Biochemist: The target is a GAF domain-containing protein from Atopobiaceae: MAEKVDYSLVAEQLKELAEGDERWLPALSNAAALIWDQVSDINWVGFYLVDGADDQSLVLGPFQGRVACTSIPFGSGVCGTAAREDAAQLVPDVHAFPGHIACDSASKSEVVVPLHRQLSDGSQQVVGVLDCDSPEKARFTECDLRGFRLLASVIEESVALVPYR

The starting nanobody, numbered sequentially like the target, is: EVQLVESGGGTVQPGGSLRLSCEVSGTIFRIKLAGWDRQAPGKQRELVATISGLGYTDYADSVKGRFAISRDKDKNTVYLEMNNLKPEDTAVYYCDVFYFNDERLGLGDSWGQGTQVTVSS

Structural biologist: All structures and binding outcomes here are computed predictions, not measurements.

Biochemist: In the nanobody's CDR2, the Gly53 backbone hydrogen-bonds to target Ser153. What does Gly53→Arg do to the strength of the complex?

Structural biologist: It weakens it greatly in the prediction, leaving no reliable binding pose. There may be little room for a side chain against that helix.

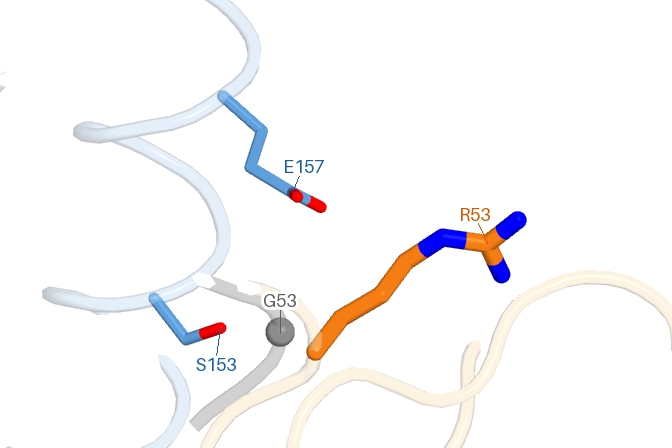
Gly53→Arg overlaid on the parent's pose near Ser153 and Glu157, with the old residue gray, the new one orange and target residues blue. In every panel, a dashed line is a polar contact in that particular model; only those that persist from model to model count as bonds in the text.

Biochemist: Should Gly53→Asn, at that same backbone contact, be avoided?

Structural biologist: Yes, predicted binding collapses and the pose is again uncertain. Asparagine is smaller and uncharged, so the position probably needs glycine's compactness or backbone freedom.

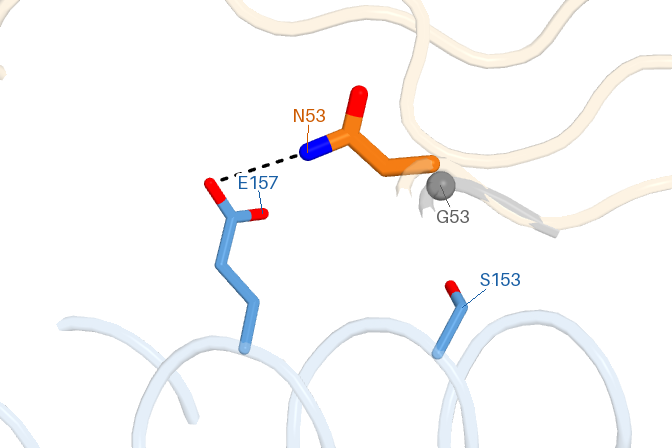
Gly53→Asn with target Ser153 and Glu157.

Biochemist: Asp58 in CDR2 hydrogen-bonds to the backbone of target Ala88 and forms a salt bridge with Arg149, touching both. After Asp58→Asn, how well does this binder bind?

Structural biologist: Probably far less well; the model cannot place it reliably. Asparagine keeps the shape, so the lost negative charge is the likely cause.

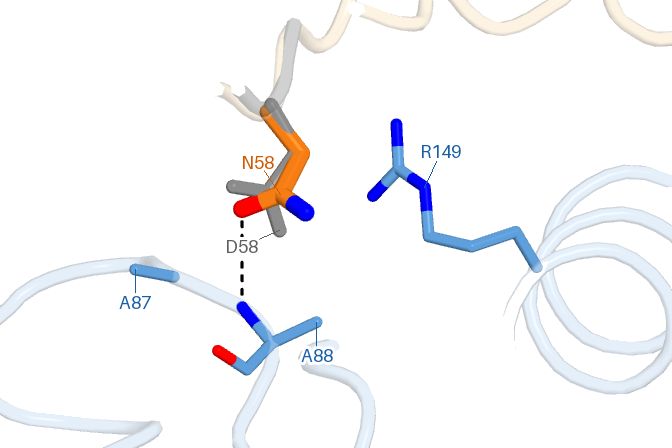
Asp58→Asn with target Ala87, Ala88 and Arg149.

Biochemist: Leu33 in CDR1 rests against target Arg149 and Leu150. What does Leu33→Tyr do to the complex?

Structural biologist: It is predicted to weaken it severely, with no dependable pose. A rigid ring may be too bulky where leucine fits snugly.

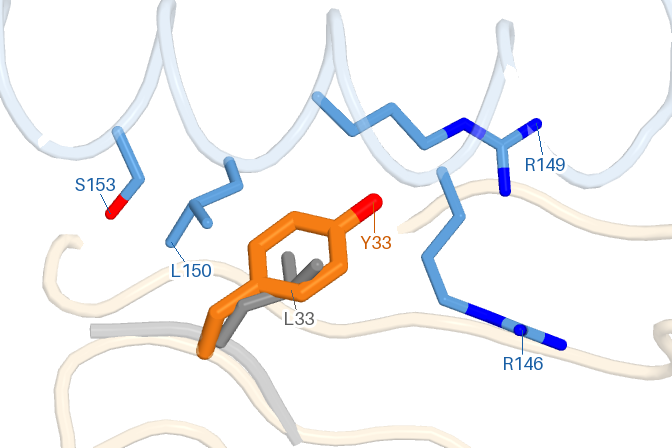
Leu33→Tyr overlaid on the parent's pose near target Arg146, Arg149, Leu150 and Ser153.

Biochemist: Ser52 in CDR2 only grazes target Ser153 and Glu156. Should Ser52→His be avoided?

Structural biologist: Yes, computed binding drops steeply and no convincing arrangement emerges. Light contact need not mean spare room, and histidine probably crowds the helix.

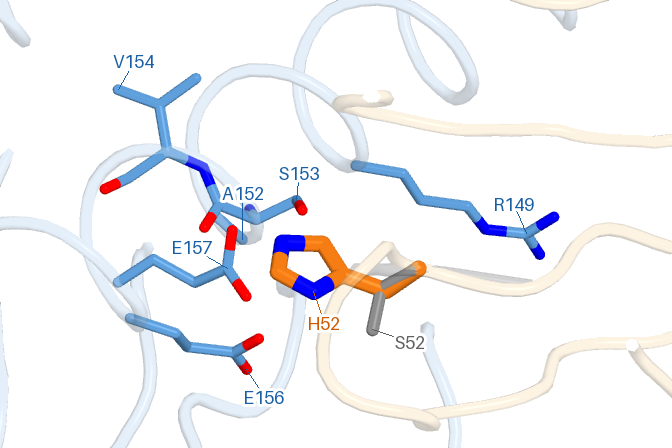
Ser52→His overlaid on the parent's pose near target Arg149, Ser153, Glu156 and their neighbors.

Biochemist: Leu107 in CDR3 has no consistent contact with the target. How well does the Leu107→Phe mutant bind?

Structural biologist: Probably better, and it becomes the parent. The ring meets target Ser8, Ala11, Glu12, Lys15 and Val154, apparently filling a space between helices that leucine leaves open. Nanobody Leu33 and Asp96 also settle against target Arg146, while Lys32 and Thr50 lose some packing.

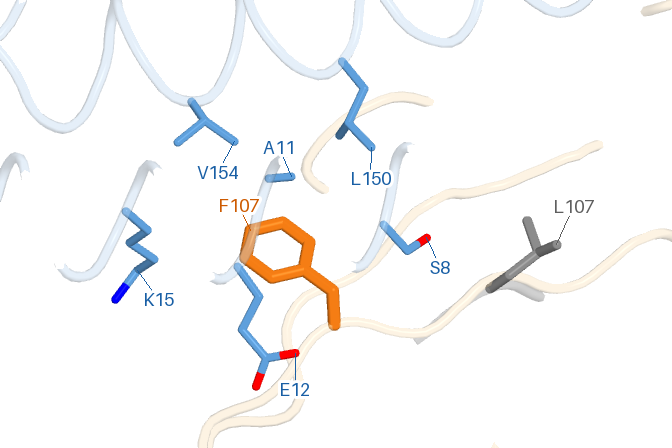
Leu107→Phe, with the old binder overlaid on the new pose, near target Ser8, Ala11, Glu12, Lys15, Leu150 and Val154.

Biochemist: Phe98 in CDR3 lies against target Arg146 and Leu150. What does Phe98→Val do to binding strength?

Structural biologist: The model has it weakening. Valine still touches Leu150 but seems too short to reach Arg146.

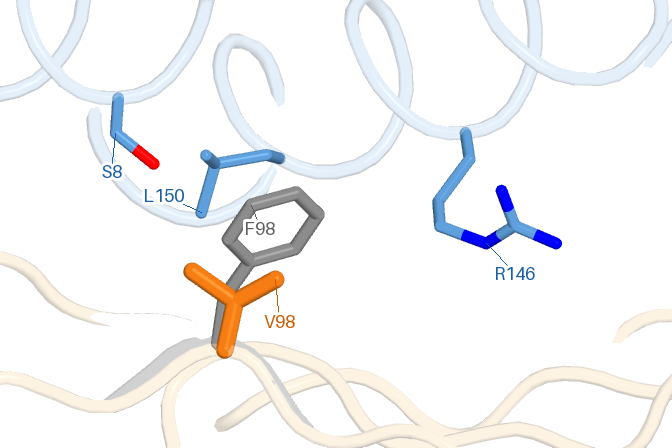
Phe98→Val with target Ser8, Arg146 and Leu150.

Biochemist: Phe100, also in CDR3, leans on target Lys15. Should Phe100→Ile be avoided?

Structural biologist: Yes, predicted binding falls. Isoleucine still contacts Lys15, but a flat aromatic face may better suit lysine's long chain and positive tip.

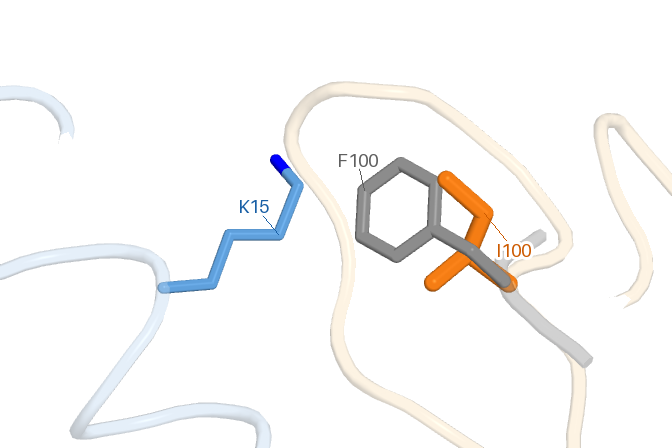
Phe100→Ile with target Lys15.

Biochemist: And after Phe100→Tyr, at that same Lys15 contact, how well does it bind?

Structural biologist: Probably better, so this is the new parent. Tyrosine keeps the ring against Lys15 and adds no contact that would explain the gain.

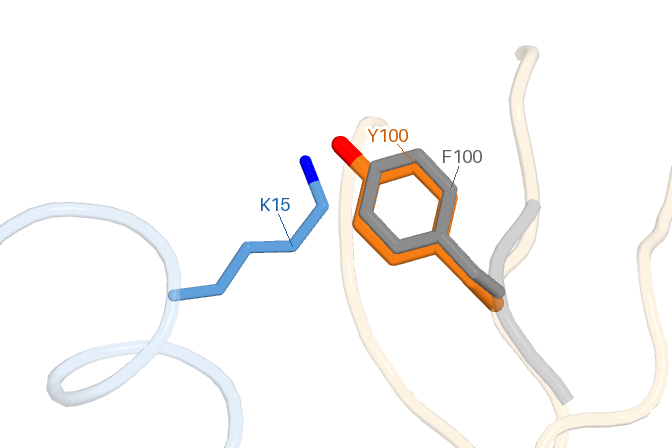
Phe100→Tyr with target Lys15.

Biochemist: In this parent, Phe98 still touches target Arg146 and Leu150. What does Phe98→Val do now?

Structural biologist: It weakens the predicted complex drastically, and the pose becomes unreliable. Two backgrounds now suggest that the large ring is an important support.

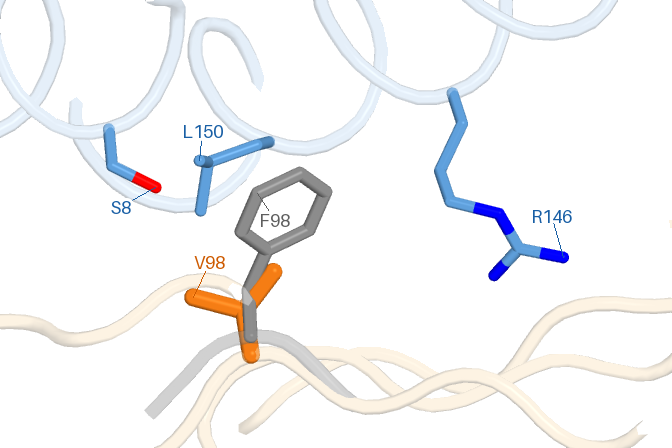
Phe98→Val in the Tyr100 parent, with target Ser8, Arg146 and Leu150.

Biochemist: Leu105 in CDR3 starts out against target Ser8 and Glu12, but has no lasting contact in the current parent. Should Leu105→Gly be avoided?

Structural biologist: No, it boosts predicted binding and is carried forward. Glycine only brushes Glu12, and nanobody Asp58 loses its salt bridge and packing with target Arg149, so the contacts don't explain the gain. Shedding an idle hydrophobic side chain may help.

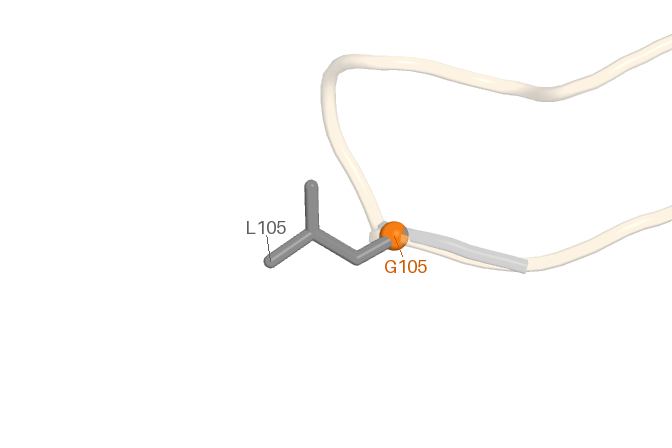
Leu105→Gly, with no target residue near enough to draw.

Biochemist: Lys32 in CDR1 makes a salt bridge with target Glu157 and a backbone hydrogen bond to Ser153. After Lys32→Tyr, how well does this binder bind?

Structural biologist: Probably better, making this mutant the parent. Tyrosine keeps the backbone bond and nestles against target Lys15, Val154 and Glu157. That broader contact seems to outweigh the lost salt bridge.

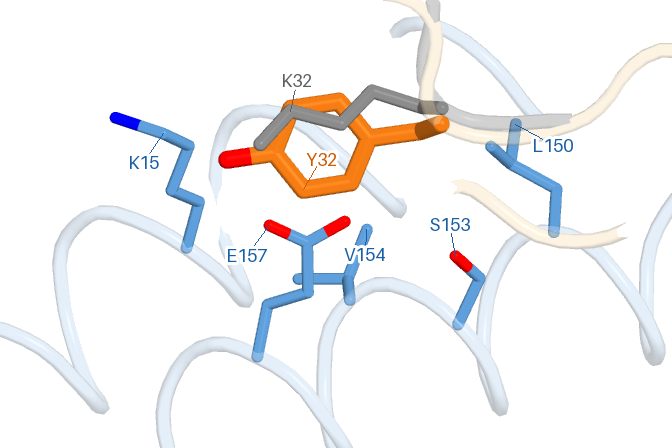
Lys32→Tyr with target Lys15, Leu150, Ser153, Val154 and Glu157.

Biochemist: Gly106 in CDR3 just skims target Glu12. What does Gly106→Ser do to the complex?

Structural biologist: Nothing notable in the prediction, so the parent stays. Serine's contact with Glu12 is just as faint.

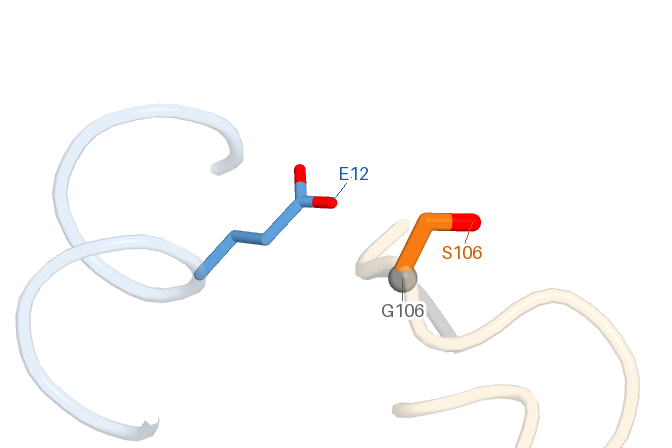
Gly106→Ser with target Glu12.

Biochemist: Gly105 also lightly touches target Glu12. Should Gly105→Asn be avoided?

Structural biologist: Not necessarily; it's predicted to be neutral, and glycine stays. Asparagine finds no regular partner. The earlier gain may therefore owe more to removing leucine than to glycine's flexibility.

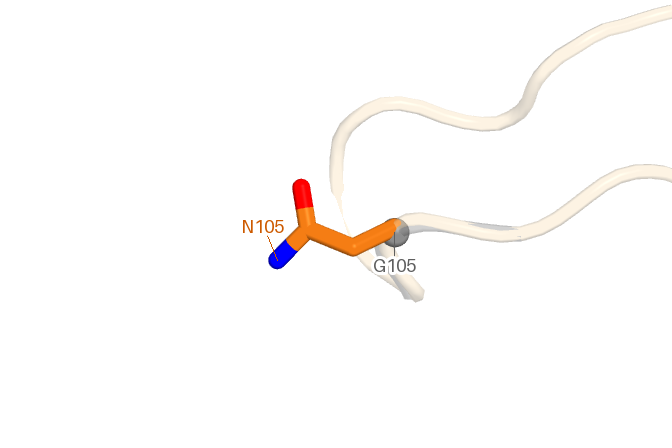
Gly105→Asn, with no target residue near enough to draw.

Biochemist: Arg30 in CDR1 sits near target Lys15, another positive charge. How well does the Arg30→Leu mutant bind?

Structural biologist: Probably less well. Leucine makes no persistent contact, although nanobody Leu54 gains a backbone hydrogen bond to target Gln124. The contacts don't account for the loss; arginine may simply suit this largely acidic target.

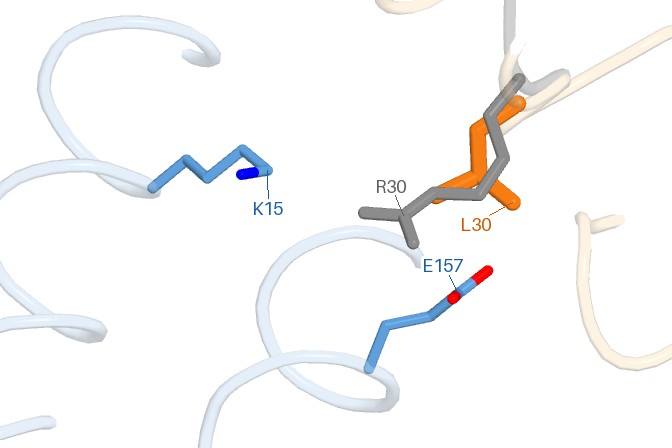
Arg30→Leu with target Lys15 and Glu157.

Biochemist: Asp96 in CDR3 presses against target Arg146 and forms a salt bridge with it. What does Asp96→Gln do to binding strength?

Structural biologist: Little, by the prediction, and it isn't kept. Glutamine hydrogen-bonds to Arg146, which may suffice with framework Asp37 also serving that arginine. Nanobody Gly53 and Leu54 gain backbone bonds to target Ser153 and Gln124, while Leu47 loses touch with target Leu145.

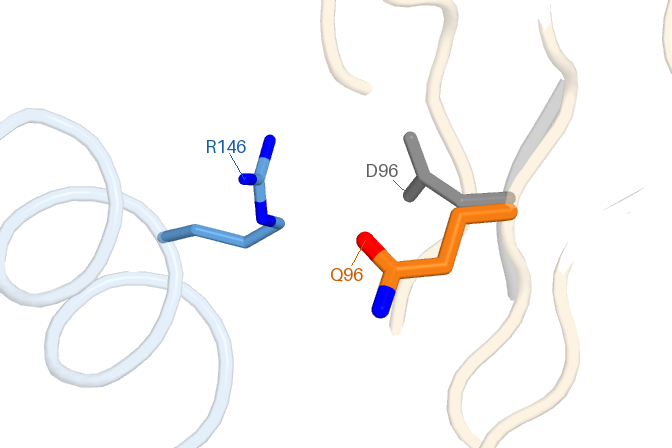
Asp96→Gln with target Arg146.

Biochemist: Tyr100 rests on target Lys15. Should the reversion Tyr100→Phe be avoided?

Structural biologist: Not necessarily; computed binding is about the same, and tyrosine stays. Phenylalanine keeps the contact. The ring seems to be what matters, and the hydroxyl's earlier advantage is uncertain or depends on the background.

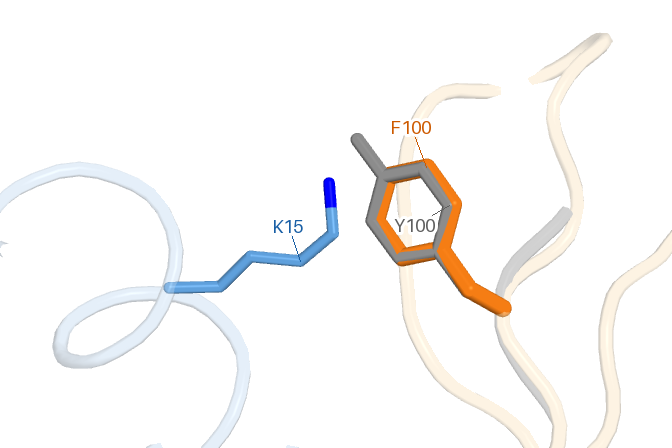
Tyr100→Phe with target Lys15.

Biochemist: Back at Gly106, with its faint touch on target Glu12, how well does the Gly106→Lys mutant bind?

Structural biologist: Probably about as well as before, so the parent stands. Lysine lies against Glu12 without forming a salt bridge, and nanobody Gly53 regains its backbone bond to target Ser153. Position 106 appears tolerant.

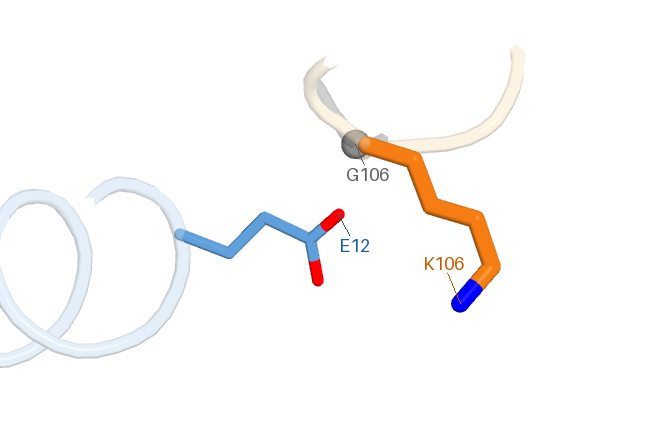
Gly106→Lys with target Glu12.

Biochemist: Which design comes out best overall?

Structural biologist: The one carrying Lys32→Tyr + Phe100→Tyr + Leu105→Gly + Leu107→Phe. It has a confidently modelled interface and is predicted to bind far better than the start: EVQLVESGGGTVQPGGSLRLSCEVSGTIFRIYLAGWDRQAPGKQRELVATISGLGYTDYADSVKGRFAISRDKDKNTVYLEMNNLKPEDTAVYYCDVFYYNDERGGFGDSWGQGTQVTVSS

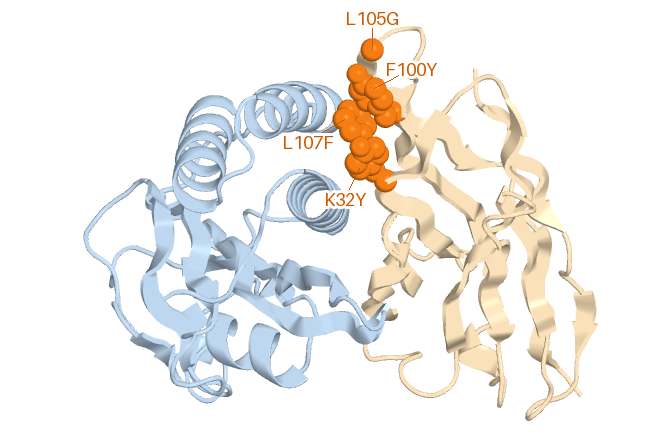
The final complex, with the target pale blue, the nanobody pale orange and the side chains that differ from the start as orange spheres.

Biochemist: So what does this target want from a binder?

Structural biologist: The predictions favor aromatic rings over its helices: nanobody Phe107 and Tyr32 around target Lys15 and Val154, tyrosine or phenylalanine at 100 against Lys15, and Phe98 on Arg146 and Leu150, which Leu33 also covers.

Target Arg146 takes acidic or polar partners, namely nanobody Asp37 and either aspartate or glutamine at 96. Nanobody Asp58 is favored beside target Ala88 and Arg149, although its salt bridge does not persist. Nanobody Leu47, Thr50, Leu54 and Tyr56 add contacts, but no mutant probes them.

The predictions disfavor enlarging nanobody Leu33, Ser52 or Gly53, swapping the rings at 98 and 100 for aliphatic side chains, and replacing Asp58 with asparagine or Arg30 with leucine. Position 105 does well with glycine or asparagine in place of leucine, and 106 accepts glycine, serine or lysine alike.